Designing an antibody against the acetolactate synthase small subunit

The target, from the bacterial acetolactate synthase small subunit: MLQLNKLVDVIHAKDHSTDDAITRELALFKVGCSVEERTEVLQITEVFRGKTVDISEATITIEATGTTEKMDALESLLSKFDLKEMVRTGKVVMARGNEPT

The starting antibody Fv: VH: QVQLVQSGGEVKKPGASVKVSCKASGYTFKLHVISWVRQAPGQGLEWMGWIDPKDGDTKYAQKVQGRVSMTIDTHTSTANMELRSLRSDDTAVYYCAKGNRGGPGGGFHISLDVWGQGTTVTVSS VL: DVVMTQSPLSLPVTLGQPASISCRSSQSLVDSDGYTLLSWFQQRPGQSPRRLIYKASYRSSGVPDRFSGSGSGTDFTLKISRVEAEDVGVYYCMQGLQDPLTFGGGTKVEIK

The two are predicted to dock like this:
């Protein structure tokens, strides 16, 4: 919950000493899960402030945004389930302030 | 749908090698390990090893250590298993199966949820 | 290595009646997250194995609810509440907790 947000902030600061920039990534995760696993998958989604963009009897599809480190953490937590598909944009980068990208 | 489609059956002589391929579809290939399991005629299931498509890491069962090589072609989503120095007791049906990777903390959470159709390898003189 | 022991080795059953298969592990199958890493597979004659149950009691997608798994620690049971003709085959338990992955010896289910 709040621990992941603090970790993301620390990692972000360490990654950008002189070329500080805004970076974001979007990911979609298609998670195969049993009825018994569904609640846990949804709880993980909420912790990462993701969105459920599709639900079927056998799958939940999650959209999440944030840093690459956040997407890596989410992928790792979802690996305990049948993570059927994952699509990630990779970093989208924009310079801060008036600096052109 | 998730599918693992294996190469066709083979007849080999003792001392030869065999390579069995396993083409995956319907899921993101790098997200799951591929295990190889064999079954001798009339016998149970024997795990041979796994390969992780993400980084090519492998683990082999001791019984086949030194004779087996598992490889990945990520471009074609194909896992390959080669067994060298074949003996008659290598006669078996060889299966590939996918399993989820272990979660954070390093455990092995392999459940073999989807299996290939099997490849019969017959070793005879 | 974790030894998996199944009983019985052969299980003749009557259509419509319940069947029960036992599996024991030589050590606990509970992982650090509290999951019990025990799976059950069905292998019909001439076919590849099909996963029925994982994490001891979770039914795989598409598996009829007449199949149920139970147990924890080292003692596990697969139950078929009402055996159908298509349930003929060999059933295997497997532990996924540690390498090498190990299977039980199998239980052959036949119609009487």
């Amino acid at each position: 919950m709040l621990q992941l947000n603090k970790l993301v902030d620390v990692i972000h600061a360490k990654d950008h000493s002189t070329d500080d920039a805004i970076t974001r990534e979007l990911a979609l995760f298609k998670v195969g899960c049993s009825v018994e696993e569904r609640t846990e998958v949804l709880q993980i989604t909420e912790v990462f402030r993701g969105k459920t963009v599709d639900i079927s009897e056998a799958t939940i599809t999650i959209e999440a945004t944030g840093t690459t480190e956040k997407m890596d953490a989410l992928e790792s937590l979802l690996s305990k389930f049948d993570l059927k598909e994952m699509v990630r944009t990779g970093k989208v980068v924009m310079a801060r302030g008036n600096e052109p990208t | 749908q998730v599918q693992l489609v294996q190469s066709g059956g083979e007849v080999k002589k003792p001392g030869a090698s065999v390579k069995v391929s396993c083409k995956a579809s319907g899921y993101t290939f790098k997200l799951h390990v591929i295990s190889w399991v064999r079954q001798a005629p009339g016998q149970g299931l024997e795990w041979m090893g796994w390969i992780d498509p993400k980084d090519g890491d492998t683990k082999y069962a001791q019984k086949v250590q030194g004779r087996v090589s598992m490889t990945i072609d990520t471009h074609t989503s194909t896992a390959n298993m080669e067994l060298r120095s074949l003996r008659s007791d290598d006669t078996a049906v060889y299966y590939c199966a996918k399993g989820n990777r272990g979660g954070p903390g390093g455990g092995f959470h392999i459940s073999l949820d989807v299996w290939g159709q099997g490849t019969t390898v017959t070793v005879s003189s | 290595d974790v030894v998996m022991t199944q009983s019985p080795l052969s299980l003749p059953v009557t259509l419509g009646q319940p069947a029960s298969i036992s599996c024991r592990s030589s050590q606990s199958l509970v992982d650090s997250d509290g999951y019990t890493l025990l799976s059950w597979f069905q292998q019909r004659p001439g076919q590849s194995p099909r996963r029925l149950i994982y994490k001891a009691s979770y039914r795989s997608s598409g598996v009829p609810d007449r199949f149920s798994g139970s147990g924890s620690g080292t003692d596990f049971t697969l139950k078929i509440s009402r055996v159908e003709a298509e349930d003929v085959g060999v059933y295997y338990c497997m532990q996924g907790l540690q390498d090498p992955l190990t299977f039980g010896g199998g239980t052959k289910v036949e119609i009487k």

The site is largely acidic. The light chain faces target Glu36, Glu37 and Glu40, along with Lys80, while the heavy chain lies against the target strand from Asp82 to Met86 and the preceding helix. Numbering is sequential along each chain. All structures and binding changes here are computed predictions, not measurements.

1. Problem: How does a design with light-chain K55N and Y58I compare with the starting antibody in predicted affinity? Solution: It falls far short, and the start remains the current lead. Light-chain Lys55 forms a salt bridge with target Glu37, and light-chain Tyr58 rests against target Glu36 and Glu37. The variant cannot be placed reliably, but losing both the positive charge and the aromatic ring plausibly loosens this patch.

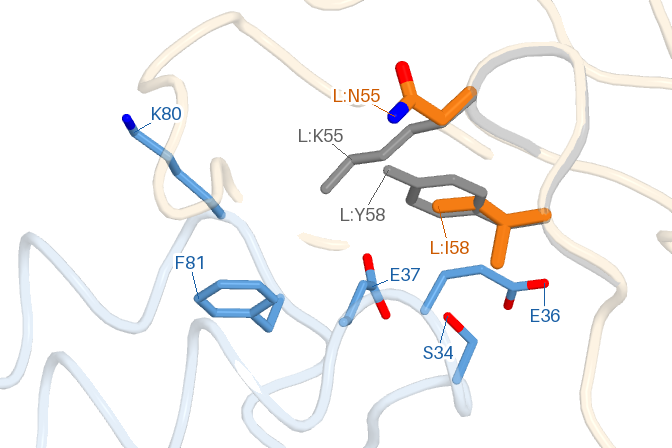
Light-chain K55N and Y58I laid onto the earlier pose near target Glu36 and Glu37, with old side chains gray, new ones orange and target residues blue. In every panel, a dashed line is a polar contact in that particular model; the discussion ignores those that don't recur across predictions.

2. Problem: Assume heavy-chain K30M and L31M are introduced. Is binding predicted to drop? Solution: Yes, and the edits are discarded. Heavy-chain Lys30 only grazes target Met86, whereas heavy-chain Leu31 nestles against target Leu83, Glu85 and Met86. Flexible methionine may fit there less well than branched leucine, though there is no dependable structure to check.

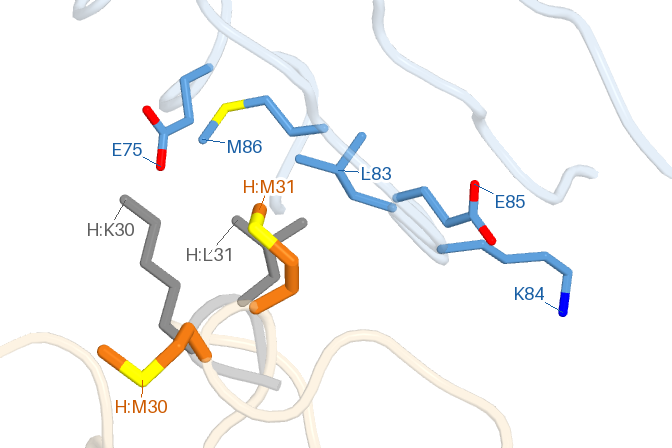
Heavy-chain K30M and L31M beside target Leu83, Glu85 and Met86.

3. Problem: What is the binding verdict on heavy-chain L31G with light-chain Y54K? Solution: Unfavorable, with much weaker binding predicted. Glycine removes the leucine side chain from the target strand. Light-chain Tyr54, a framework residue, hydrogen-bonds to target Ser34 and Glu37, a geometry lysine may not reproduce despite its attractive charge. The new arrangement is uncertain, and either loss could matter.

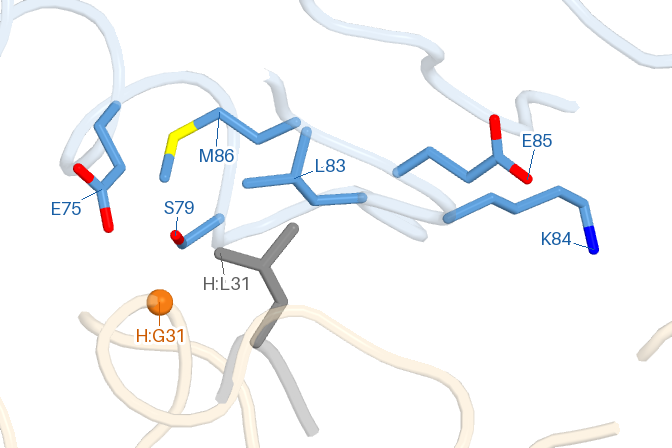
Heavy-chain L31G beside target Leu83, Glu85 and Met86.

4. Problem: Do heavy-chain D55N and N100P make the antibody less effective at binding? Solution: No, it is predicted to be more effective, and this design becomes the current lead. Heavy-chain position 100 trades a hydrogen bond to the backbone of target Lys80 for packing against target Phe81, while heavy-chain His32 stops packing against target Leu83. Proline may supply a useful nonpolar surface and stiffen CDR-H3. Heavy-chain position 55 makes no lasting contact before or after, but its contribution cannot be excluded.

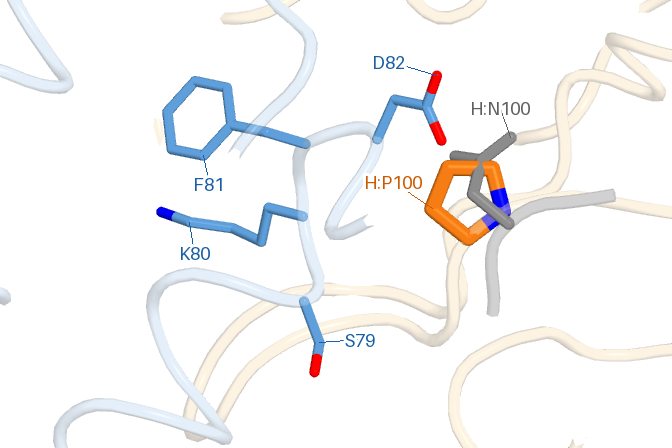
Heavy-chain N100P beside target Lys80 and Phe81.

5. Problem: Do heavy-chain G103L and G105L make the association less stable? Solution: Yes, it is modelled as less stable. Heavy-chain Leu103 leans on target Lys80, and heavy-chain Leu105 reaches target Gln3 and Leu7. However, heavy-chain Arg101 loses its backbone hydrogen bond with target Lys80, and heavy-chain Pro104 leaves target Leu77. The glycines may permit a loop shape worth more than the added packing.

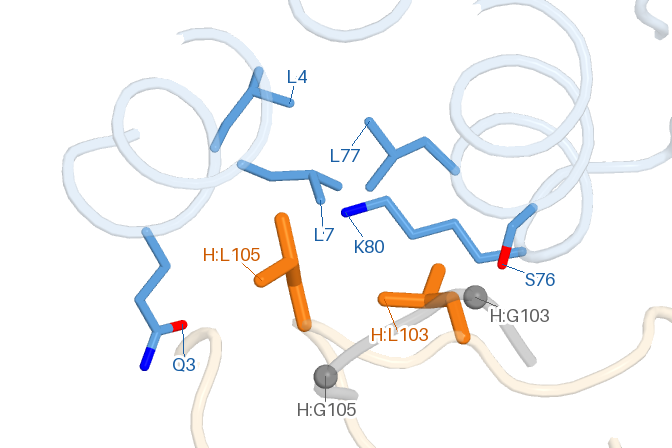
Heavy-chain G103L and G105L with target Gln3, Leu7, Leu77 and Lys80.

6. Problem: How does a design with light-chain K55R and Y58K compare with the current lead? Solution: Its predicted affinity falls short. Light-chain Arg55 keeps the salt bridge to target Glu37 and gains a hydrogen bond to the backbone of target Lys80, while heavy-chain Arg101 loses its own. Light-chain Lys58 merely brushes target Glu36, suggesting that complementary charge does not replace the ring's broad contact.

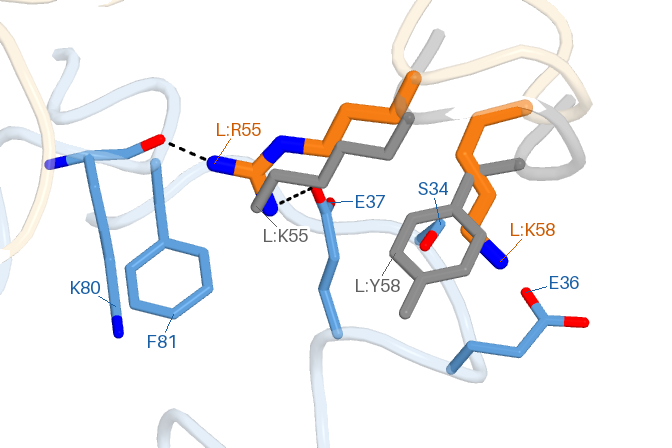
Light-chain K55R and Y58K with target Glu36, Glu37 and Lys80.

7. Problem: Suppose heavy-chain L31M and G103D are introduced. Is binding predicted to drop? Solution: Yes, sharply. Besides replacing the leucine on the target strand, the design puts a charged, less flexible residue where glycine skims target Ser76 and Lys80. No trustworthy complex emerges, so the cause remains open.

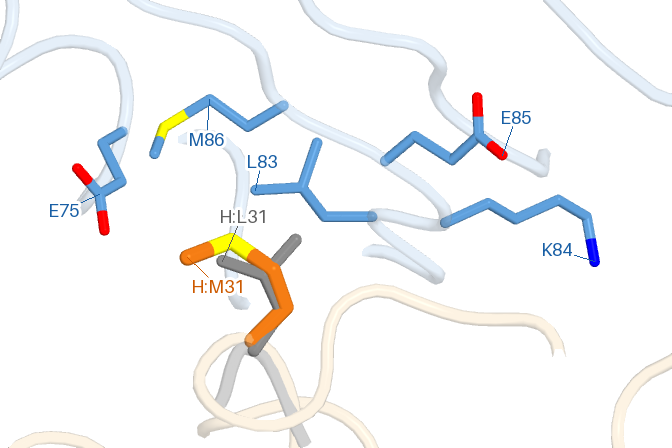
Heavy-chain L31M near target Leu83, Glu85 and Met86.

8. Problem: What is the verdict on heavy-chain R101H with light-chain S32L? Solution: Unfavorable, with weaker binding expected. Heavy-chain Arg101 shares a backbone hydrogen bond with target Lys80, whereas histidine only grazes target Ser79. Heavy-chain packing against target Asp82 and Ser76 also disappears. Light-chain position 32 has no persistent contact either way, so a shift in CDR-H3 is a plausible cause.

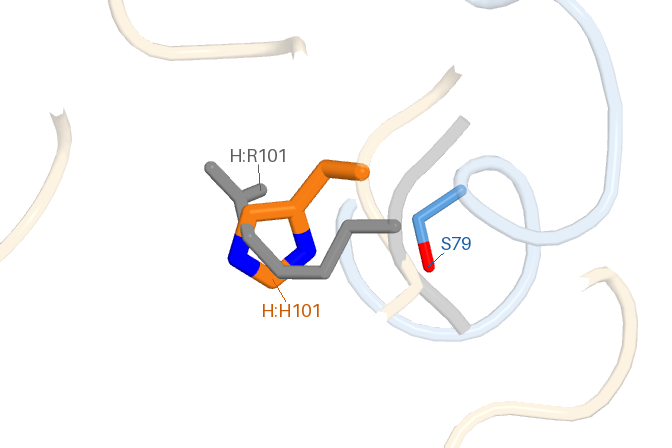
Heavy-chain R101H beside target Ser79.

9. Problem: Do heavy-chain T28N and L31F render the antibody less effective at binding? Solution: Yes, far less, according to the prediction. Heavy-chain Thr28 pairs backbone to backbone with target Lys84. Asparagine could in principle keep that bond, but a bulky phenylalanine nearby might push CDR-H1 off the strand. The variant's placement is too uncertain to confirm this.

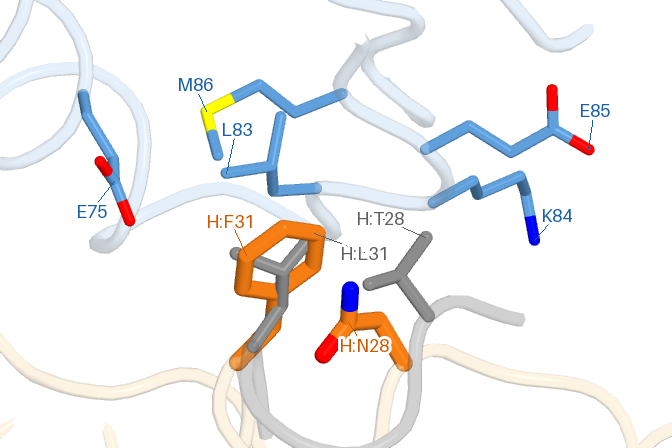
Heavy-chain T28N and L31F along target Leu83 to Met86.

10. Problem: Do heavy-chain H32Q and H109T destabilize the association? Solution: No, it is predicted to become more stable, and both edits join the current lead. Heavy-chain Gln32 keeps histidine's hydrogen bond to the backbone of target Leu83 and hydrogen-bonds to target Asp82, against which histidine only packed. Heavy-chain Thr109 gives up a bond to the backbone of target Lys80. Glutamine's flexible amide may suit this polar spot, although the edits are not tested separately.

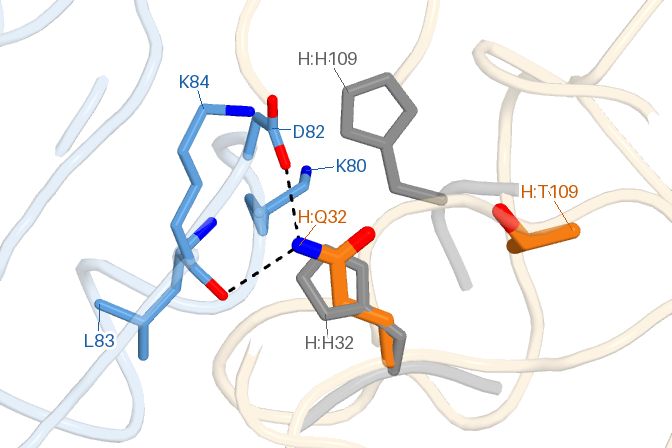
Heavy-chain H32Q and H109T with target Lys80, Asp82 and Leu83.

11. Problem: How does heavy-chain P100N with light-chain Y35D compare with the current lead? Solution: It falls far short in predicted affinity. Heavy-chain Pro100 lies against target Lys80 and Phe81, and light-chain Tyr35 hydrogen-bonds to target Glu40. The variant docks differently, with heavy-chain Asn100 on target Ala73 and light-chain Asp35 salt-bridged to target Arg49. Since asparagine is compatible with the starting pose, repulsion between the new aspartate and target Glu40 is a reasonable suspect.

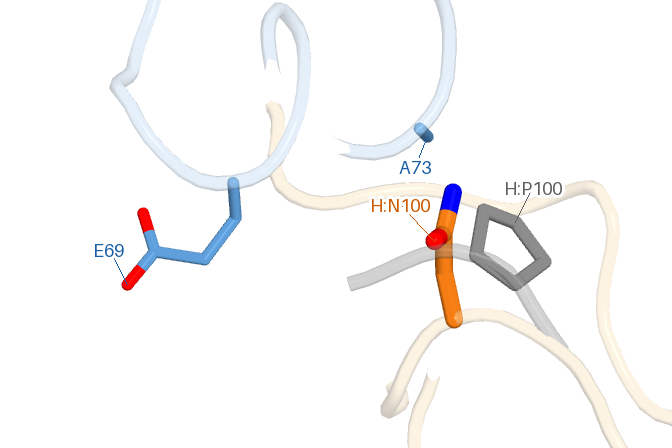
Heavy-chain P100N near target Glu69 and Ala73, with the old binder laid onto the new pose.

12. Problem: Assume heavy-chain R101L and light-chain Y58G are introduced. Is binding predicted to drop? Solution: Yes, steeply. In the current lead, heavy-chain Arg101 makes a backbone hydrogen bond with target Ser79, which leucine might disturb indirectly. Glycine removes the ring that covers target Glu36 and Glu37. Without a reliable structure, neither explanation can be checked.

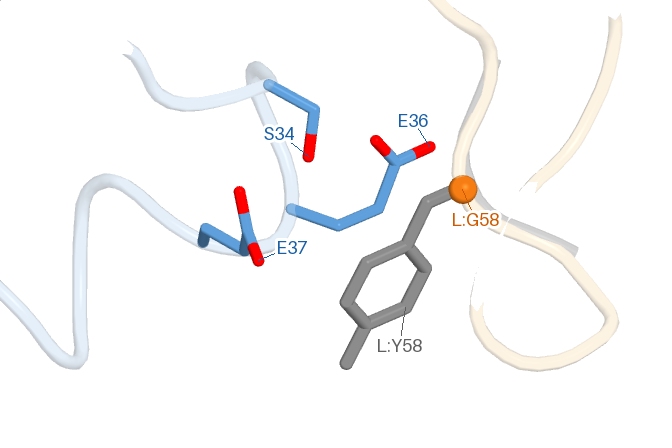
Light-chain Y58G laid onto the earlier pose beside target Ser34, Glu36 and Glu37.

13. Problem: What is the binding verdict on light-chain Y35K and S61M? Solution: Favorable, with stronger binding predicted, making this the current lead. Light-chain Lys35 replaces tyrosine's hydrogen bond and packing at target Glu40 with a salt bridge. Light-chain Met61 settles against target Ala58, which serine scarcely reaches. Charge pairing would fit the poor result with aspartate at light-chain position 35, but the added nonpolar contact may also help.

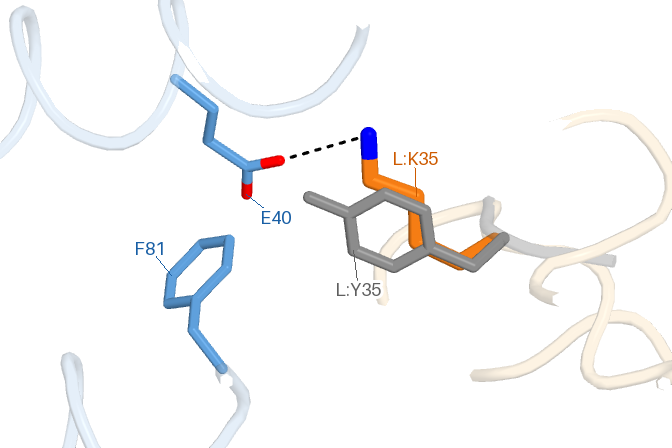
Light-chain Y35K with target Glu40 and Phe81.

14. Problem: Do heavy-chain Y27D and light-chain Y58K make binding less effective? Solution: Yes, it is predicted to be far less effective. Heavy-chain Tyr27 lies against target Lys84, and light-chain Tyr58 against target Glu36 and Glu37. Each replacement offers a charge opposite to its neighbors', yet no convincing complex results. These positions may depend more on aromatic surface than on charge.

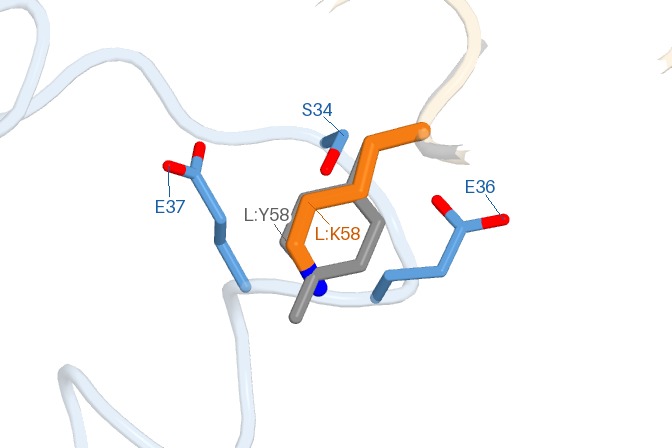
Light-chain Y58K laid onto the earlier pose near target Ser34, Glu36 and Glu37.

15. Problem: Do heavy-chain L31M and D113T make the association less stable? Solution: Yes, it is computed to be much less stable. Heavy-chain Met31 still touches target Leu83 and Met86 but loses leucine's contact with target Glu85. Replacing heavy-chain Asp113 removes an apparent repulsion with target Asp82, which threonine hardly touches. These modest changes do not explain so large a drop, though the aspartate might help shape the base of CDR-H3.

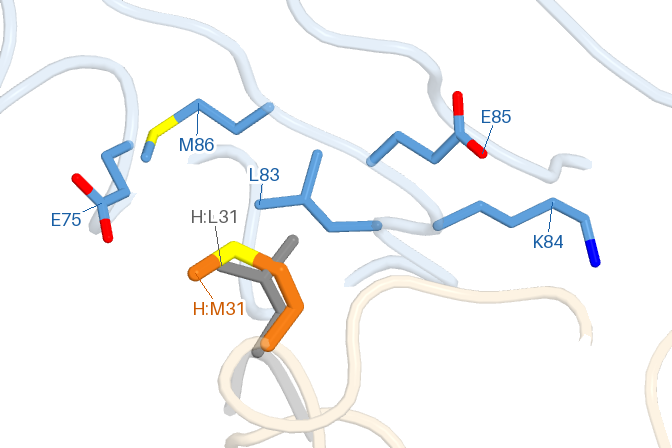
Heavy-chain L31M with target Leu83, Glu85 and Met86.

The best overall is design 13, predicted to bind far better than the start and modelled with a confident interface. It carries heavy-chain H32Q, D55N, N100P and H109T, plus light-chain Y35K and S61M.

Its sequence: VH: QVQLVQSGGEVKKPGASVKVSCKASGYTFKLQVISWVRQAPGQGLEWMGWIDPKNGDTKYAQKVQGRVSMTIDTHTSTANMELRSLRSDDTAVYYCAKGPRGGPGGGFTISLDVWGQGTTVTVSS VL: DVVMTQSPLSLPVTLGQPASISCRSSQSLVDSDGKTLLSWFQQRPGQSPRRLIYKASYRSMGVPDRFSGSGSGTDFTLKISRVEAEDVGVYYCMQGLQDPLTFGGGTKVEIK

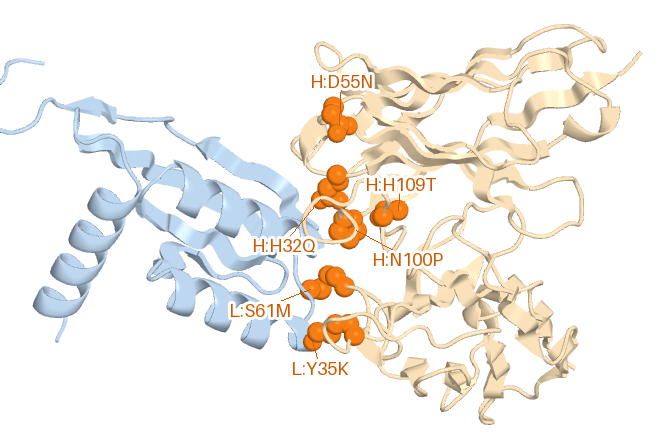
The final complex, with the target pale blue, the binder pale orange and side chains that differ from the start as orange spheres.

What does this target want from a binder? Because every edit comes paired, preferences at single positions are inferences. Along the target strand, the predictions favor heavy-chain Tyr27 against target Lys84, backbone pairing from heavy-chain Thr28, branched heavy-chain Leu31 against target Leu83, Glu85 and Met86, and the amide of heavy-chain Gln32 at target Asp82. Nonpolar heavy-chain Pro100 suits target Phe81.

They also favor well-placed salt bridges: light-chain Lys35, Lys55 and Asp33 to target Glu40, Glu37 and Lys80 respectively, and heavy-chain Lys54 and Lys98 to target Glu75 and Asp82. Aromatic light-chain Tyr54 and Tyr58 cover the region around target Glu37, and light-chain Met61 reaches target Ala58.

The predictions discourage replacing heavy-chain Leu31 or light-chain Tyr58, since every design that does so fares worse. They also weigh against replacing heavy-chain Arg101, enlarging heavy-chain Gly103 and Gly105, or facing target Glu40 with an acid. Matching charges appears useful only when the surrounding fit survives.